A nanobody against the 24 kDa subunit of Anaerococcus respiratory-chain NADH dehydrogenase

The target was the respiratory-chain NADH dehydrogenase 24 kDa subunit from Anaerococcus, possibly a single domain of it.

Target sequence: MKIQVCAGARCTMLGSDIIYNRLSDFVEEFNNRIYKGDLDVQEIELEIEMVTCNDVCKKNKKNSPVVIVDGKIFTNAKTQVIMEYILDKAFEENFK

Starting nanobody, numbered sequentially along the chain: EVQLVESGGGLVQAGGSLRLSCVASGITGPLEYMAWYRQPPGNERDWVATIIRNLPFYADSVKGRFTVSRDNAKNTLYLQMNSLEPEDTATYYCWDKGRKIWGQGTLVTVSS

Predicted complex (target, then binder):
Amino acid sequence: MKIQVCAGARCTMLGSDIIYNRLSDFVEEFNNRIYKGDLDVQEIELEIEMVTCNDVCKKNKKNSPVVIVDGKIFTNAKTQVIMEYILDKAFEENFK
Amino acid sequence: EVQLVESGGGLVQAGGSLRLSCVASGITGPLEYMAWYRQPPGNERDWVATIIRNLPFYADSVKGRFTVSRDNAKNTLYLQMNSLEPEDTATYYCWDKGRKIWGQGTLVTVSS
Repeated sequence: MKIQVCAGARCTMLGSDIIYNRLSDFVEEFNNRIYKGDLDVQEIELEIEMVTCNDVCKKNKKNSPVVIVDGKIFTNAKTQVIMEYILDKAFEENFK
Repeated sequence: EVQLVESGGGLVQAGGSLRLSCVASGITGPLEYMAWYRQPPGNERDWVATIIRNLPFYADSVKGRFTVSRDNAKNTLYLQMNSLEPEDTATYYCWDKGRKIWGQGTLVTVSS
């Protein structure tokens, strides 16, 4: 699962650096617990990166900050919303 | 029929602690995929914490202050809330993500 945080000037001004840092801590915790945990889950690894500004934040300033998770676009992103979504998607098939 | 019933809410001063319980009845298996949500007055429901078997995950706003746990022998999910702040004032709901069942909620009020 790939998490992409917008590095554009508007997104950074609105806290995308802070969002990136907090999601990075979550990604590290998640990956570490899955590798060491007793969970019998699908092979799941989270990847996070900063990406160049995309059309979403350029077209509407209210969209910033932007986060993308496996192609799903989150505008006015909040770390809690992103974390919840990641957990839902990561474990969706294991707990139907 | 599966039902979730929360309890343990109340009025507490800032800096205080509460322990919420969510008791499940009518289940045919363990509580493997459970979460706590909260709805502040006049706002939408927010994610608080998730527990997947023995792995807890927390929203940033509660990490280090709240602890989610579960006792499968009692079919009960817990939320230990420490260092409470007025911003924690909300109705707290338990959610069984696997069975897609919500509890009725318990009100927590944190006074300044």

No experiment stands behind these structures or binding outcomes; all are predictions.

The first step changed the binder with Phe57Glu and Ala59Val, and the variant likely ranked far below the reference (the best design so far, here the starting one). No reliable binding pose emerged. In CDR2, Phe57 had rested against target Phe26, Phe30 and Leu87, and Ala59 against target Gln80. Putting a carboxylate into that hydrophobic patch was probably costly, though the valine may have contributed. The reference was kept.

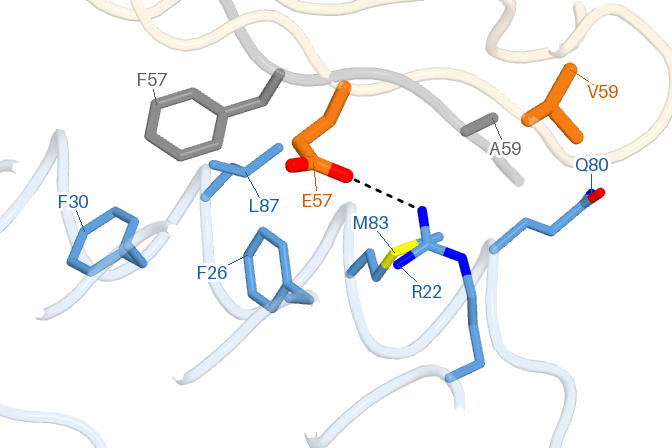
Phe57Glu and Ala59Val near target Phe26, Phe30, Gln80 and Leu87, with old side chains gray, new ones orange and target residues blue. Only one of the repeated predictions is pictured each time, with dashes for its possible hydrogen bonds; the text goes by what most predictions agree on, which may be fewer bonds.

Step 2 combined Arg53Lys in CDR2 with Gly98Leu in CDR3, and the variant was expected to bind about as well as the reference. Arg53 had leaned on target Phe95, whereas the lysine only grazed target Asp40. Leu98 packed against Phe95, which the glycine had scarcely reached, while binder Glu32 and Ile52 lost hold of that ring. Gains and losses seemed to cancel, and neither change was kept.

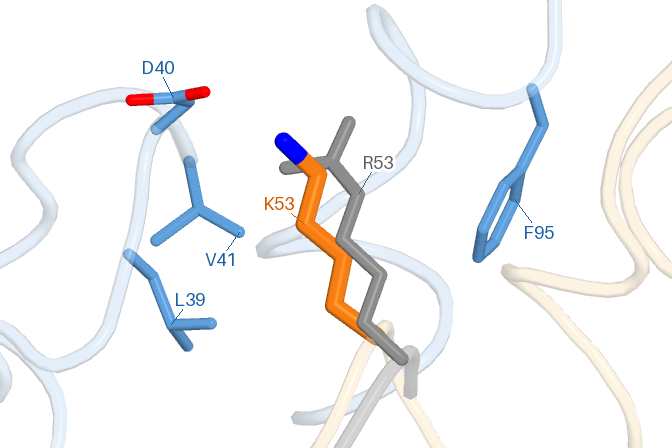
Arg53Lys beside target Leu39, Asp40 and Phe95.

In step 3, Tyr33Pro and Arg53Leu were thought to leave the binder less able to bind. Tyr33, in CDR1, had touched target Phe91 and Phe95 and hydrogen-bonded to the backbone of target Leu87; proline retained only Phe95. Leu53 added contacts with target Leu39 and Phe91, but these apparently did not make up for the missing aromatic ring. The pair was dropped.

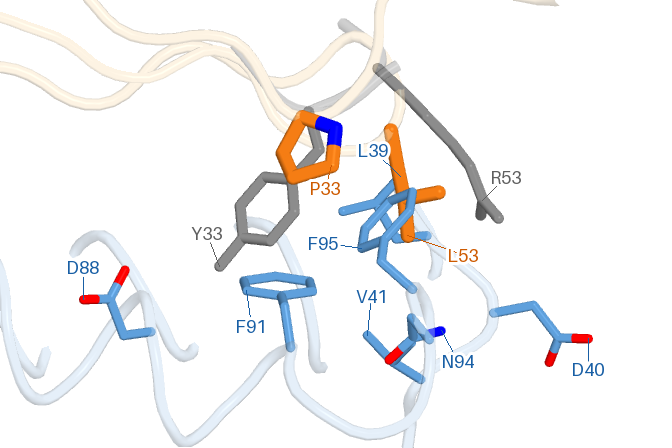
Tyr33Pro and Arg53Leu with target Leu39, Phe91 and Phe95.

Step 4, Tyr33Phe with Ile52Arg, rendered the binder far less sticky in the prediction. The variant had no dependable pose and was set aside. Ile52, in CDR2, had nestled among target Leu39, Phe91 and Phe95, an unpromising place for a long, charged side chain. This step alone could not separate that effect from the loss of the tyrosine hydroxyl.

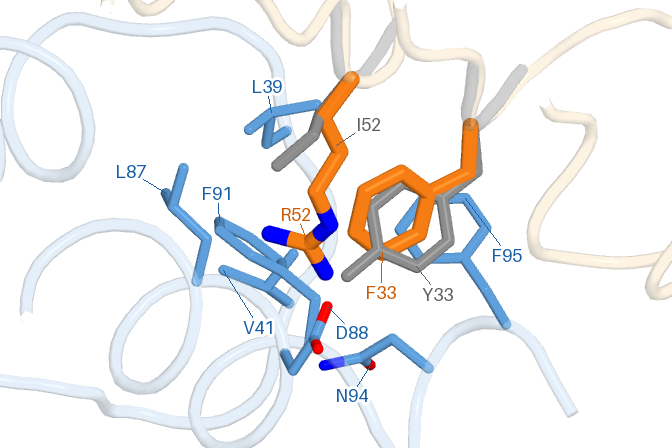
Tyr33Phe and Ile52Arg with target Leu39, Leu87, Phe91 and Phe95.

With Tyr33Phe alone, in step 5, the binder likely ranked above the reference, and it became the new one. The ring stayed against target Phe91 and Phe95 while giving up the hydrogen bond to target Leu87. In the framework, binder Asp60 gained hydrogen bonds to target Gln80, replacing contacts from Ala59 and Ser61. The hydroxyl may have cost more to bury than its bond repaid. The result also pointed to Ile52Arg as the harmful change in step 4.

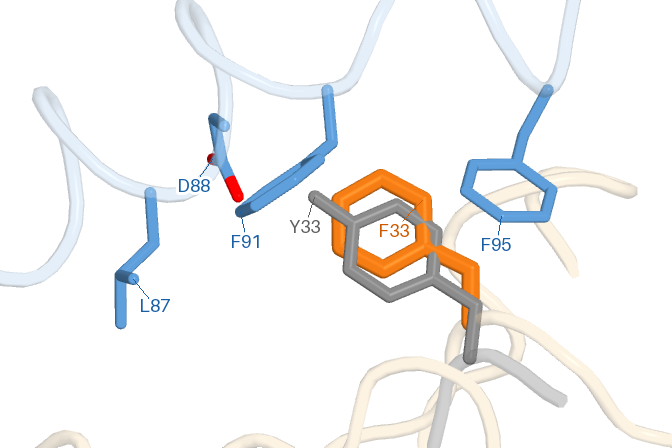
Tyr33Phe beside target Leu87, Phe91 and Phe95.

The Asn54Arg variant of step 6 was expected to bind less tightly than the reference, and it was not kept. This CDR2 asparagine had only brushed target Asp38. The arginine brushed Asp38 and Gly37 without forming a salt bridge. These faint contacts did not explain the decline.

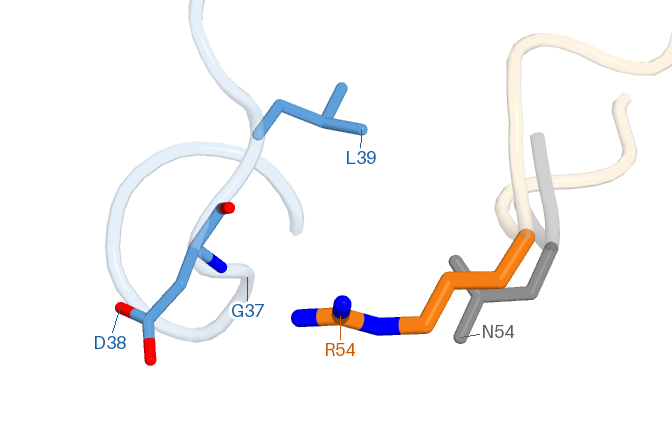
Asn54Arg beside target Gly37, Asp38 and Leu39.

Step 7 brought together Asn54Arg, Pro56Asp, Phe57Trp and Tyr58Phe, which were thought to leave the binder better able to bind. Trp57 kept the contacts with target Phe26, Phe30 and Leu87 and extended to target Arg33 and Phe91. Asp56 made a backbone hydrogen bond to Arg33, which the proline had hardly touched in the reference. Arg54 now hydrogen-bonded to the backbone of target Asp38, while position 58 remained at the fringe of target Met83.

Fuller coverage of the hydrophobic patch was a plausible reason, but no single change could be credited. Since Asn54Arg had done worse alone, it either depended on its neighbours or was carried by them. All four changes entered the reference.

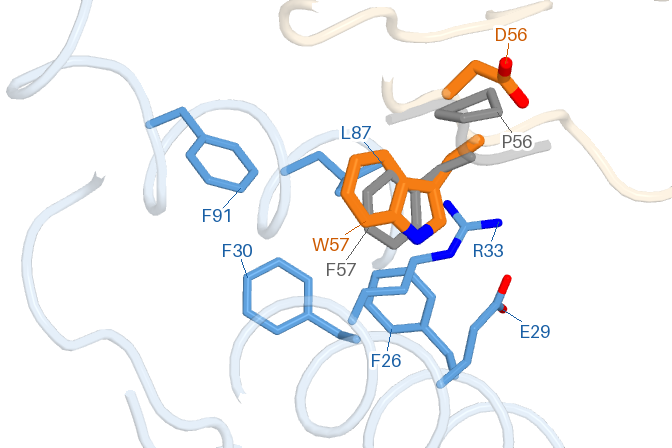
Phe57Trp and Pro56Asp with target Phe26, Phe30, Arg33, Leu87 and Phe91.

In step 8, Ile52Val and Lys97Gly made the binder stickier in the prediction, and both were carried forward. Valine preserved the packing against target Phe91 and Phe95 with one carbon fewer. Gly97, in CDR3, gave up the lysine's salt bridge to target Asp88. Two others appeared, from binder Asp56 to target Arg33 and from binder Lys100 to target Glu92, while Trp57 slipped off Arg33. The smaller residues may have let the loops settle better, though their separate effects were unknown.

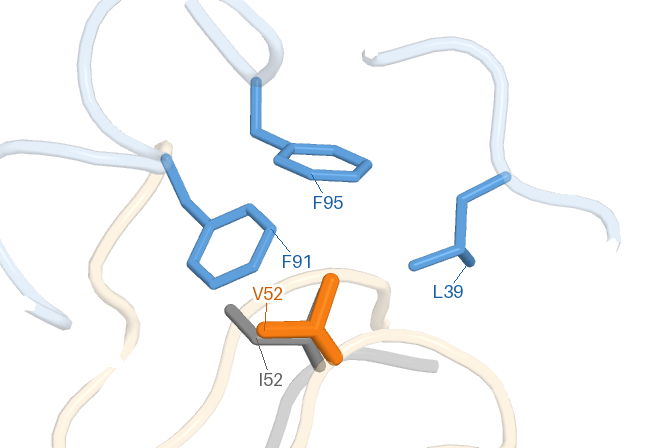
Ile52Val beside target Leu39, Phe91 and Phe95.

With Val52Trp and Trp57Met, in step 9, the binder likely fell far below the reference, which was retained. No convincing pose was found. Tryptophan probably crowded the space that valine had occupied against target Phe91 and Phe95. Methionine, meanwhile, replaced the broad ring on target Phe26 and Phe30 with a narrow, flexible chain. Either could have been enough.

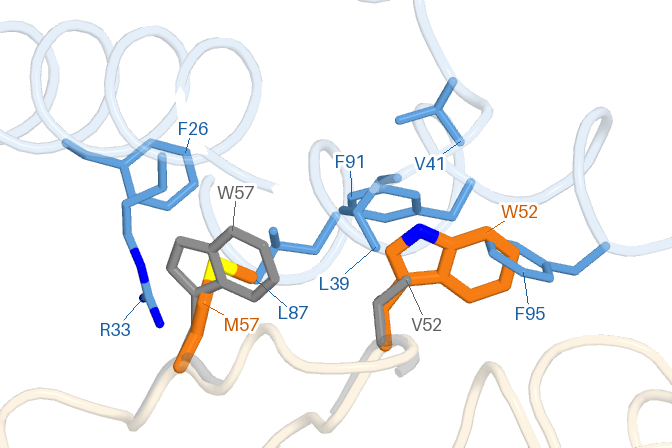
Val52Trp and Trp57Met with target Phe26, Leu87, Phe91 and Phe95.

The step 10 variant, Phe33Tyr with Asp56Ile, was expected to bind far less tightly and was discarded. It could not be placed on the target with confidence. Binder Phe33 had lain against target Asp88, Phe91 and Phe95, and tyrosine restored the hydroxyl whose removal had helped earlier. Isoleucine could not keep Asp56's salt bridge to target Arg33. Both changes plausibly hurt.

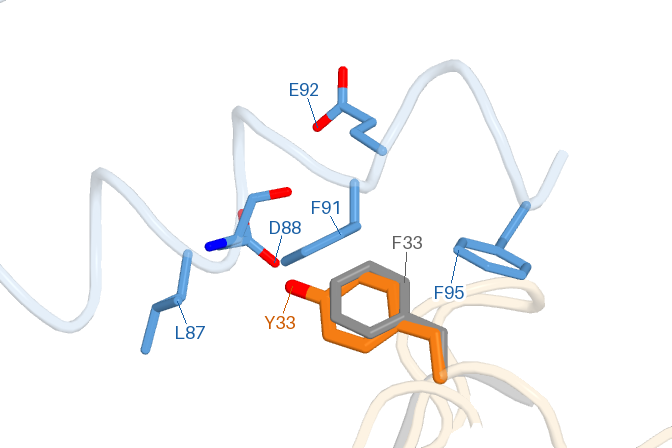
Phe33Tyr beside target Asp88, Phe91 and Phe95.

Step 11 paired Arg53Leu with Leu55Met, which was thought to leave the binder far less able to bind. The pose became uncertain, and the reference stood. In CDR2, Arg53 had packed against target Leu39 and Phe95, and Leu55 against target Arg33 and Leu39. Both replacements could in principle make such contacts, so the size of the loss was unexplained.

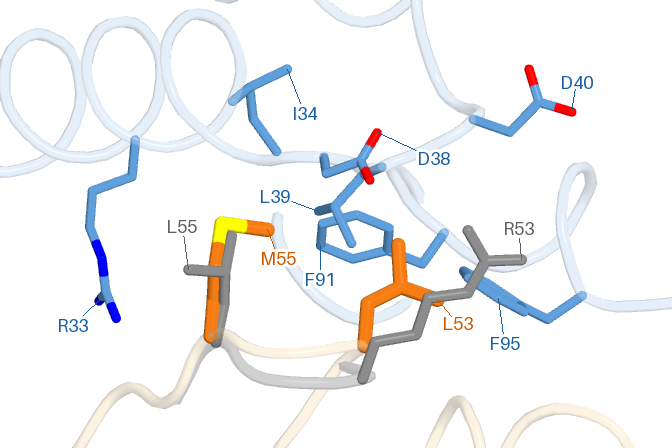
Arg53Leu and Leu55Met with target Arg33, Leu39 and Phe95.

Arg53Lys alone, in step 12, left the binder's predicted stickiness about the same and was not adopted. Lysine lay against target Leu39 and Phe95 just as arginine had. This suggested that a long, positively charged side chain sufficed here, with no particular need for the guanidinium group.

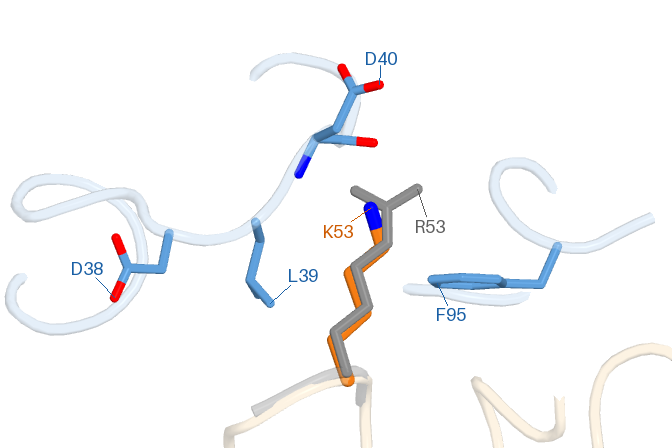
Arg53Lys beside target Leu39, Asp40 and Phe95.

With Val52Leu, in step 13, the binder likely ranked far below the reference, so valine stayed. The packing against target Phe91 and Phe95 gave way to no trustworthy pose. Because isoleucine, which is the same size as leucine, had fitted in earlier designs, shape seemed to matter more than bulk. Valine and isoleucine both branch at the beta carbon, whereas leucine branches farther out.

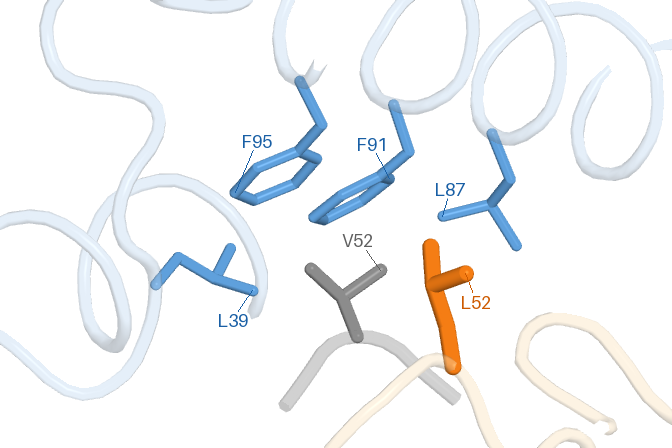
Val52Leu beside target Leu39, Phe91 and Phe95.

The step 14 variant, Arg54Gly with Leu55Ile, was expected to bind less tightly and was not kept. Glycine lost the arginine's contact with target Asp38. Ile55 picked up that residue while still touching target Arg33 and Leu39. With so little contact lost overall, a floppier CDR2 was one possible cause, but the changes were not tested separately.

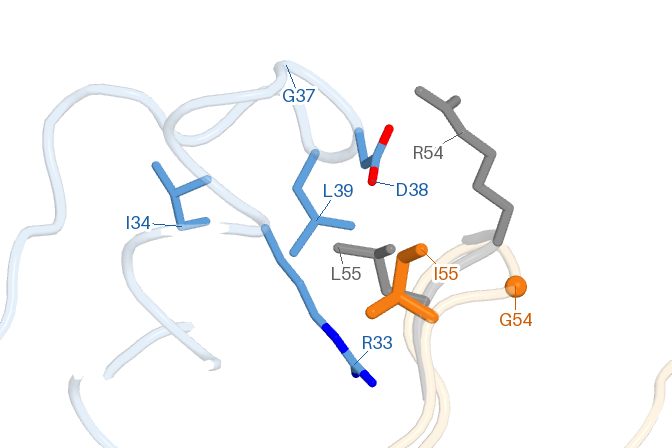
Arg54Gly and Leu55Ile with target Arg33, Asp38 and Leu39.

In step 15, Phe33Trp and Arg54Asn were thought to leave the binder far less able to bind, and both were dropped. No reliable pose remained. The larger indole may not have fitted where phenylalanine met target Asp88, Phe91 and Phe95. Asparagine, which had been tolerated at binder position 54 before, shortened the side chain that reached target Asp38.

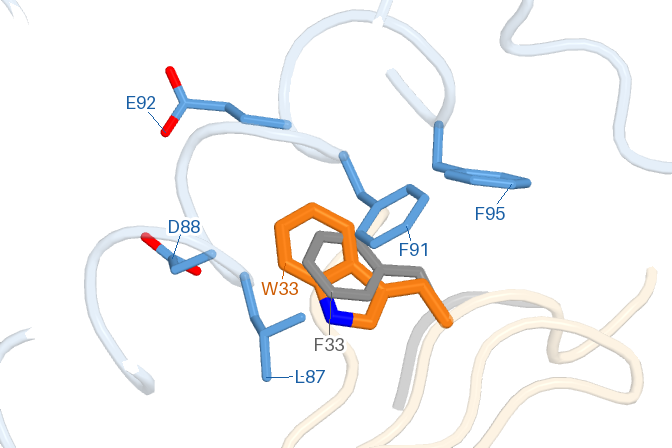
Phe33Trp beside target Asp88, Phe91 and Phe95.

Step 16 combined Glu32His, Asp56Leu, Trp57Phe and Phe58Met, rendering the binder far less sticky in the prediction. His32, in CDR1, still touched target Phe95. Leu56 kept the backbone hydrogen bond to target Arg33 but lost the salt bridge. Phe57 touched Arg33 but no longer reached target Phe91, and Met58 lost a marginal contact with target Met83. The missing salt bridge and smaller ring were the likeliest causes, though neither was isolated. The reference was unchanged.

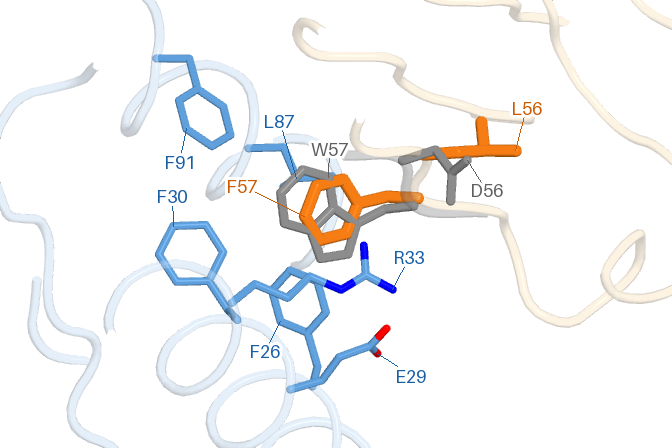
Asp56Leu and Trp57Phe with target Phe26, Phe30, Arg33 and Phe91.

With Phe33Trp alone, in step 17, the binder likely ranked far below the reference, and phenylalanine stayed. Again the model found no secure pose. This change was therefore sufficient to account for step 15, and the space beside target Phe91 and Phe95 appeared too tight for a double ring.

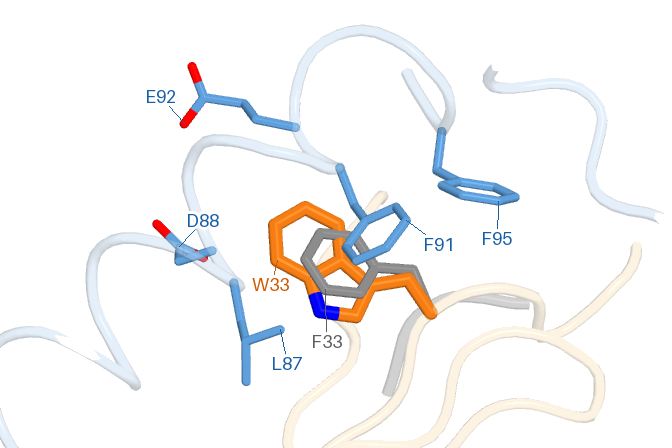
Phe33Trp with target Leu87, Asp88, Phe91 and Phe95.

The step 18 variant, Val52Leu with Phe58Trp, was expected to bind far less tightly and was discarded. It too lacked a credible pose. Leucine alone had already disrupted the fit against target Phe91 and Phe95. Tryptophan, at a position that only skimmed target Met83, brought no rescue, and its own effect could not be judged.

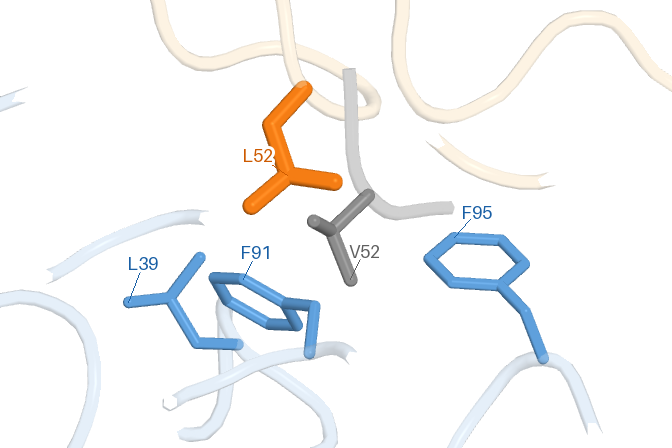
Val52Leu with target Leu39, Phe91 and Phe95.

The best design overall was the reference from step 8, carrying Tyr33Phe, Ile52Val, Asn54Arg, Pro56Asp, Phe57Trp, Tyr58Phe and Lys97Gly. It was predicted to bind far better than the starting nanobody, with a confidently modelled interface.

Final sequence: EVQLVESGGGLVQAGGSLRLSCVASGITGPLEFMAWYRQPPGNERDWVATIVRRLDWFADSVKGRFTVSRDNAKNTLYLQMNSLEPEDTATYYCWDGGRKIWGQGTLVTVSS

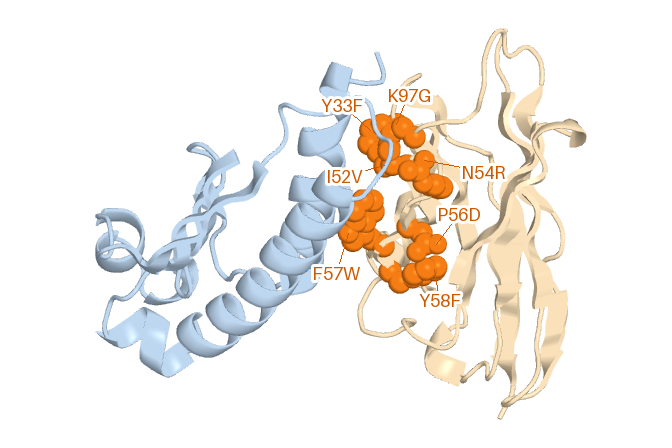
The whole final complex, with the target pale blue, the binder pale orange and side chains that differ from the start as orange spheres.

The predictions favored a closely fitted hydrophobic core. Against target Phe91 and Phe95, they preferred phenylalanine at binder position 33 and a beta-branched residue at 52, valine in the best design. Over target Phe26, Phe30 and Leu87, they favored an aromatic at binder position 57, with tryptophan also reaching Phe91. Beside target Leu39, arginine or lysine served at 53, with leucine at 55. The unvaried binder residues Tyr37, Trp47 and Thr50 covered target Met83, Glu84 and Leu87.

Around this core, the best model paired binder Asp56 with target Arg33, binder Asp60 with target Arg22 and Gln80, and binder Lys100 with target Glu92. The salt bridge to target Asp88 appeared dispensable. The clearest things to avoid were tryptophan at binder position 33 and leucine at 52, each predicted to be very damaging alone. On the less direct evidence of combined changes, the predictions also disfavored proline at 33, arginine or tryptophan at 52, leucine at 53, a hydrophobic residue at 56 and a non-aromatic one at 57.